# Editing a minibinder against an Fe-S metabolism associated protein

The target was an Fe-S metabolism associated domain-containing protein from Alphaproteobacteria.

Target sequence: MPHLAVMTIAETADEIREEFSWLDDWEARYAHIIDLGKANPALGPEERTEETRVRGCASQVWMVTDLEDGRMKVRAESDAMIVSGLIALLVRLYSGAQLEEINGFDAKALLDEIGVSGALTAQRSNGLASMLERIRHDAQAGLSTTRESS

Starting binder: MTEEERLDIKRADYLGQLVAIAILLRVRAMLRAGASPKETEKFIRNRFEIYREELQEEVKKHEVMQKTFNKAMPKVIEKVLKRYRERLREARQ

In silico complex, binder last:
Amino acid sequence: MPHLAVMTIAETADEIREEFSWLDDWEARYAHIIDLGKANPALGPEERTEETRVRGCASQVWMVTDLEDGRMKVRAESDAMIVSGLIALLVRLYSGAQLEEINGFDAKALLDEIGVSGALTAQRSNGLASMLERIRHDAQAGLSTTRESS
Amino acid sequence: MTEEERLDIKRADYLGQLVAIAILLRVRAMLRAGASPKETEKFIRNRFEIYREELQEEVKKHEVMQKTFNKAMPKVIEKVLKRYRERLREARQ
Repeated sequence: MPHLAVMTIAETADEIREEFSWLDDWEARYAHIIDLGKANPALGPEERTEETRVRGCASQVWMVTDLEDGRMKVRAESDAMIVSGLIALLVRLYSGAQLEEINGFDAKALLDEIGVSGALTAQRSNGLASMLERIRHDAQAGLSTTRESS
Repeated sequence: MTEEERLDIKRADYLGQLVAIAILLRVRAMLRAGASPKETEKFIRNRFEIYREELQEEVKKHEVMQKTFNKAMPKVIEKVLKRYRERLREARQ
């Protein structure tokens, strides 16, 4: 197998932009979000806890982050189809990324650009913001710990 | 045209878009890994045929969907190859 290059968040964002550029209307984008959510791996039952719960979401959302070697692994699950699709996009963007990249990336702007914001109710928009804050918070905490250890 | 036929057409078009997406995501990884153009175009054509055949099980259940899908698929592979060649040129700059 050829060596696979590690993708930056910006490179992954470009992939997502191109992916959604093939989807001509909001119905196709909506269907694709649902399909992405269906493919999103579930968390283990032991990982759905009050500590992993993302508050501020009308649906149930759990998110697990793990920090290793200056990178964050992100996994998450929801019981709502559209939220699961948003989770799949966020996991694809952020999981495995360097902490500094996570801190500097505006996922909300990307989701607006690719035309999925119209599928968001106010409740879903609040849930998205809560998930993004959790990711940024954990990344910032990891950056503080890493700098102290260096 | 009935509402059912309209939805079948939209579903068929969406399935073609998914084929393009799935192939191009793999192609981006191949470009990053330095795969040759000959190897990559062979992959595109082979993977396209696999997806086209796999999706026949879904589309054959609905006559309008199947006709729309089969008509669209030659255009899909042309667009995929065009997009790959554009990216190849960009990567070599």

All structures and outcomes here were computed, with no binding measurements behind them.

## Variant 1: Y14R

Binder Y14, on helix 1, lay against target L23, A28, A31 and H32 and hydrogen-bonded to D35 and the H32 backbone. Y14R was predicted to be strongly deleterious and was discarded. No reliable binding arrangement emerged, perhaps because a charged side chain suited this partly nonpolar patch poorly.

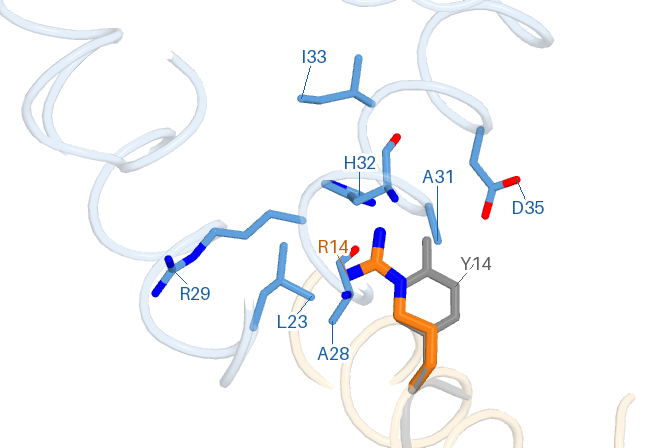
Y14R overlaid on the earlier pose, with the old side chain gray, the new one orange and target residues, including L23, A28, H32 and D35, blue. The close-ups each come from a single predicted structure, whose polar contacts are dashed; the text goes by what most predictions agree on, which may be fewer bonds.

## Variant 2: D13K

Binder D13, also on helix 1, had no stable contact with the target. D13K ranked better and became the running best. Lysine found no partner either, so contacts did not explain the gain, although its positive charge may have complemented the acidic target surface from a distance.

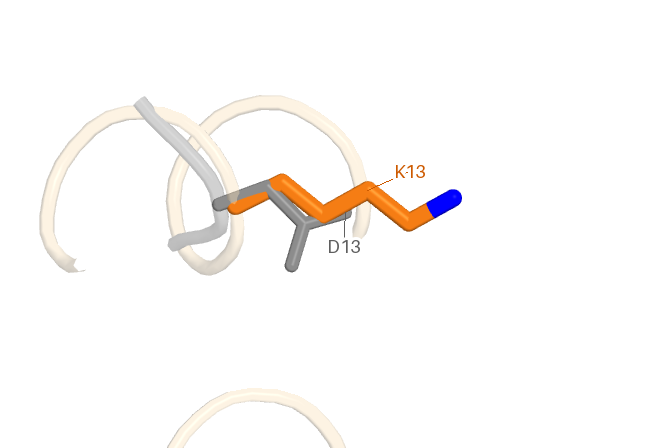
D13K, with no target residue near enough to draw.

## Variant 3: R83L

On helix 3, binder R83 hydrogen-bonded to target S21 and rested against W22. The predicted effect of R83L was negative, and arginine stayed. The complex could not be modelled with confidence, possibly because leucine lacked arginine's reach and polar tip.

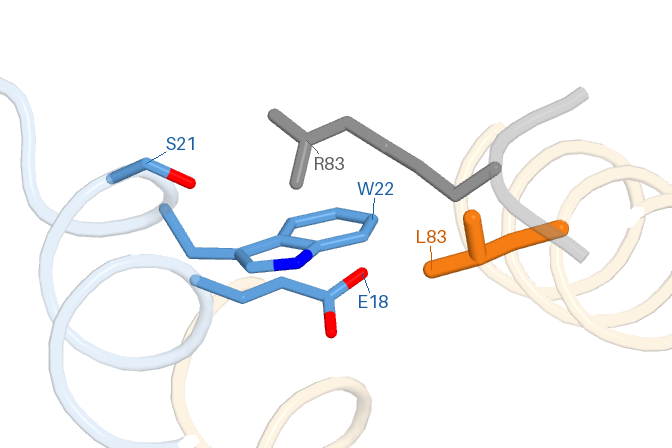
R83L beside target E18, S21 and W22.

## Variant 4: V80E

Binder V80, on helix 3, touched target W22. V80E was expected to reduce affinity sharply and was dropped. Its placement was uncertain. Glutamate probably fitted badly against an aromatic ring with acidic neighbors.

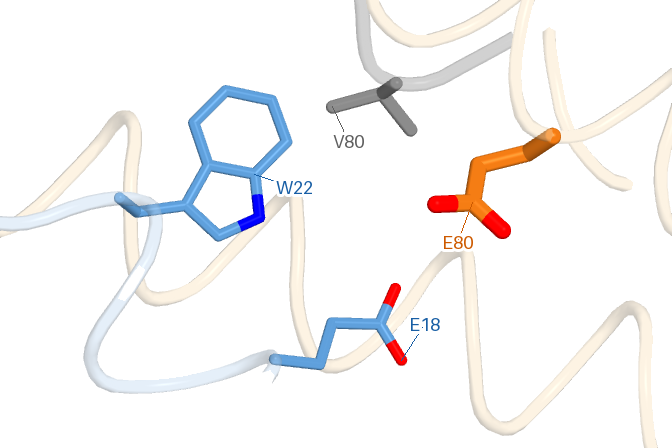
V80E overlaid on the earlier pose, with target E18 and W22.

## Variant 5: E57K

Binder E57, on helix 2, made no lasting target contact. E57K was predicted to be neutral and was not kept. Lysine likewise had no partner, although binder R28 and R87 gained salt bridges to target D14. Added positive charge was apparently not useful everywhere.

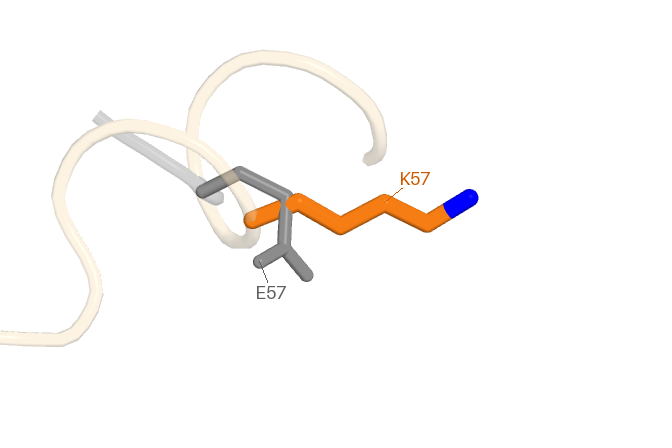
E57K, with no target residue within drawing distance.

## Variant 6: A20W

Binder A20, on helix 1, sat against target W22. A20W ranked far worse, so alanine remained. No dependable complex was predicted, suggesting that a space suited to a methyl group could not hold an indole ring.

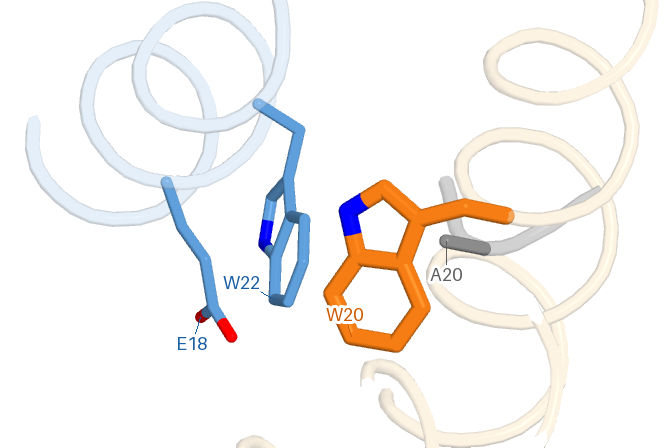
A20W near target E18 and W22.

## Variant 7: Y14V

In the running best, binder Y14 still touched target L23, A28, A31 and H32 and hydrogen-bonded to D35. Y14V was predicted to be helpful and was carried forward.

Valine retained only target A28, and the binder shifted. Binder L18 reached target A31, while binder Q17 settled against target D24, exchanging a hydrogen bond to the W22 backbone for one to the D24 backbone. A small nonpolar residue may have allowed a better overall fit than either tyrosine or arginine.

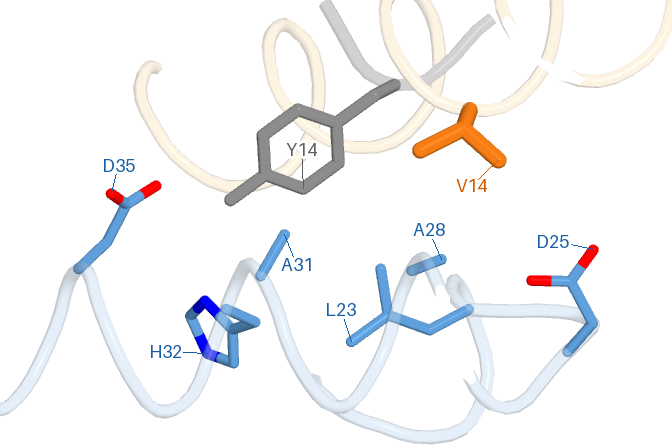
Y14V among target L23, A28, A31, H32 and D35.

## Variant 8: R32F

Binder R32, on helix 1, formed a salt bridge with target E15. R32F was predicted to be very harmful and was rejected. The model gave no convincing placement. Phenylalanine could not pair with glutamate, and its rigid ring may also have been hard to accommodate.

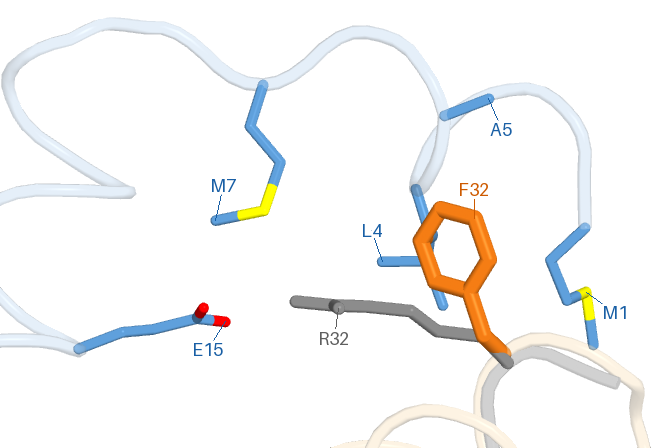
R32F with target M1, L4, A5, M7 and E15.

## Variant 9: R83V

Binder R83 now lay against target E18 and W22, forming a salt bridge with E18. R83V ranked worse and was set aside. Valine hardly reached either residue. Binder Q17 regained its bond to the target W22 backbone but lost its packing against D24. As with leucine, a short nonpolar side chain seemed unable to replace arginine's combined packing and polar contacts.

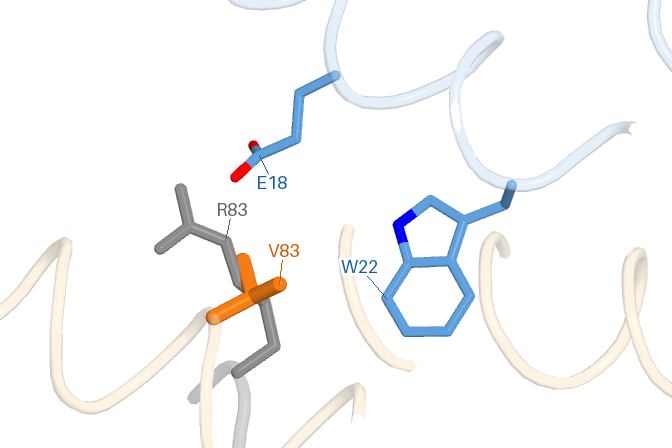
R83V next to target E18 and W22.

## Variant 10: R32A

Binder R32 remained paired with target E15. R32A was expected to reduce affinity and was not adopted. Alanine made no persistent contact. Elsewhere, binder K10 gained packing against target E27, and binder Q17 lost packing against target D24. Since both small and large replacements fared poorly, the missing charge was the likely common cause.

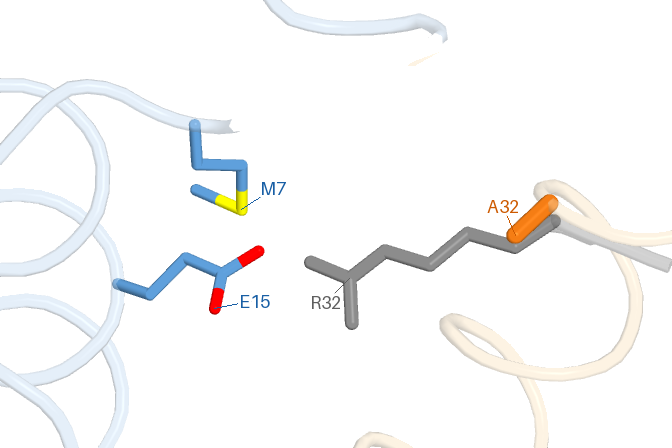
R32A with target M7 and E15.

## Variant 11: R28L

Binder R28, on helix 1, formed salt bridges with target E15, E18 and E19, lay against E15 and E19, and hydrogen-bonded to the E15 backbone. It also sat near the positively charged target R92. R28L was predicted to be beneficial and joined the running best.

Leucine rested against target E15 and E18. Binder L25 and R32 gained packing against target E15 and E11, respectively, and binder R87 paired with target D14. Meanwhile, binder V14 lost target A28, and binder Q17 lost its packing and backbone bond with target D24. The new contacts and relief from repulsion by R92 may have outweighed the lost salt bridges.

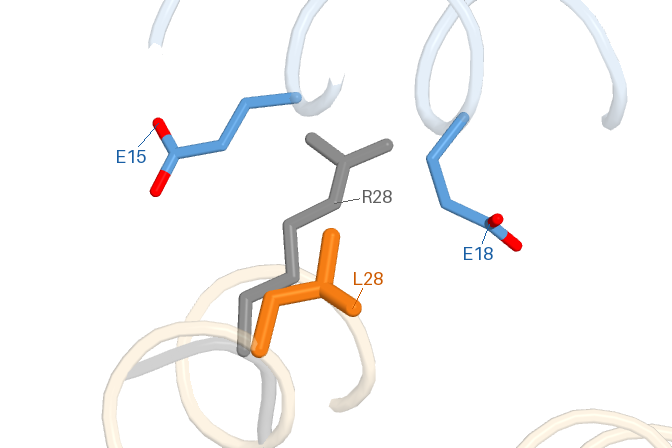
R28L with target E15 and E18, the old binder overlaid on the new pose.

## Variant 12: R87M

Binder R87, on helix 3, formed salt bridges with target D14 and E18. The predicted effect of R87M was strongly negative, leaving the running best unchanged. No trustworthy pose resulted, plausibly because methionine offered length without the charge these carboxylates favored.

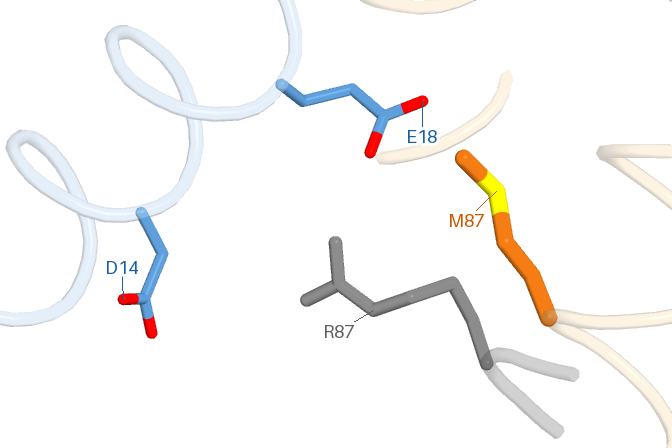
R87M beside target D14 and E18.

## Variant 13: L24M

Binder L24, on helix 1, touched target W22. L24M was expected to enhance affinity greatly and was retained. Methionine kept that contact and also reached target E18. Its longer, flexible side chain probably filled the space between them better than branched leucine did.

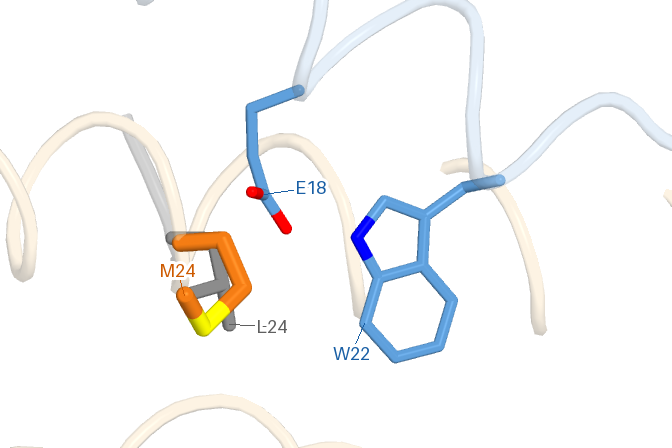
L24M with target E18 and W22.

## Variant 14: R87L

Binder R87 still bridged target D14 and E18. R87L was predicted to be deleterious, and arginine was kept. Leucine only grazed E18. Together with R87M, this suggested that the position needed its salt bridges.

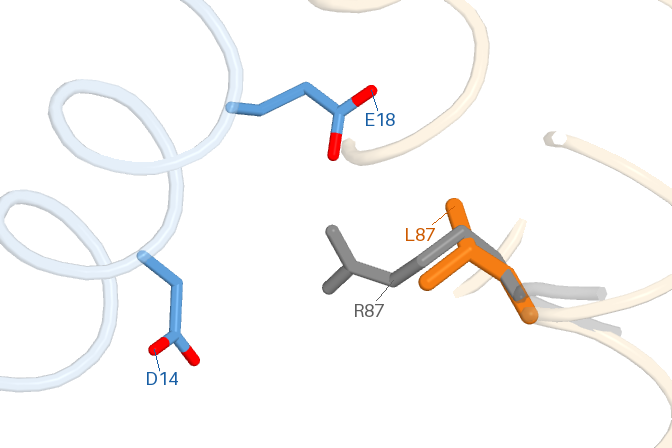
R87L near target D14 and E18.

## Variant 15: L28N

Binder L28 lay against target E15 and E18. L28N ranked far worse and was discarded. Asparagine scarcely met E15, and binder M24, L25 and R32 lost packing against target E18, E15 and E11, respectively. New contacts from binder K10, V14 and I21 did not compensate. Leucine's advantage over arginine therefore probably involved nonpolar packing as well as charge removal.

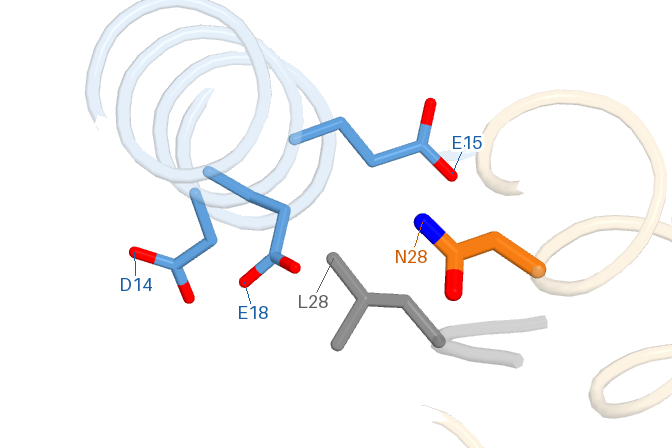
L28N with target D14, E15 and E18.

## Variant 16: K79W

Binder K79, on helix 3, leaned against target W22. K79W was predicted to be severely harmful and was dropped. The binder could not be placed reliably, perhaps because a bulky ring crowded a site that flexible lysine fitted.

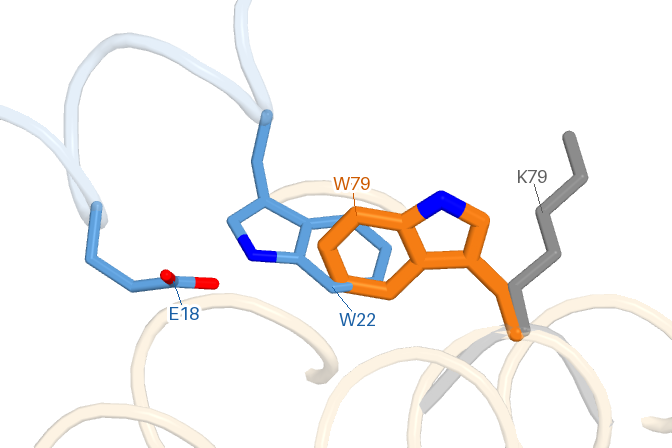
K79W overlaid on the earlier pose, with target E18 and W22.

## The design with D13K, Y14V, L24M and R28L

Variant 13 was the overall best. It ranked far better than the start, and its interface was predicted with confidence.

Final binder: MTEEERLDIKRAKVLGQLVAIAIMLRVLAMLRAGASPKETEKFIRNRFEIYREELQEEVKKHEVMQKTFNKAMPKVIEKVLKRYRERLREARQ

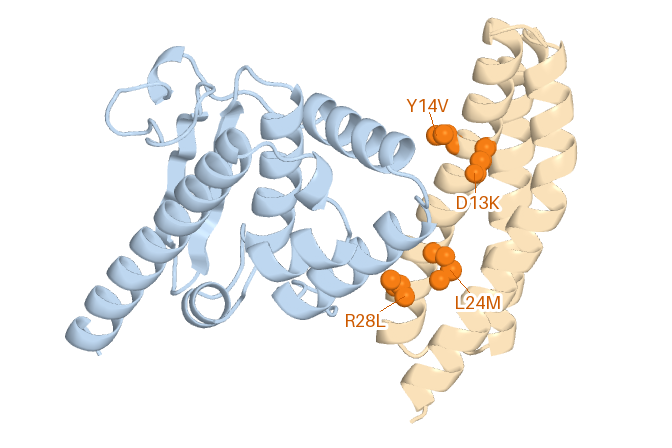
The final complex, with the target pale blue, the binder pale orange and side chains that differ from the start as orange spheres.

## What this target wanted from a binder

The predictions favored close packing around target W22, supplied by binder A20, I21, M24, K79, V80 and R83. A small residue suited binder position 20, methionine suited 24 and valine suited 80. Alongside them, binder Q17 hydrogen-bonded to target D24 and the W22 backbone, and binder K10 paired with target E27, although neither was edited.

Along the target's acidic helix, the predictions favored arginine at binder position 32 for target E15, at 83 for E18, and at 87 for D14 and E18. Binder position 28 did better with leucine, which could lie against the glutamates' carbon chains. Valine was preferred at binder position 14 and lysine at 13.

The binder changes to avoid, according to the predictions, were tryptophan at 20 or 79, glutamate at 80, arginine at 14, asparagine at 28, and nonpolar replacements for R32, R83 or R87.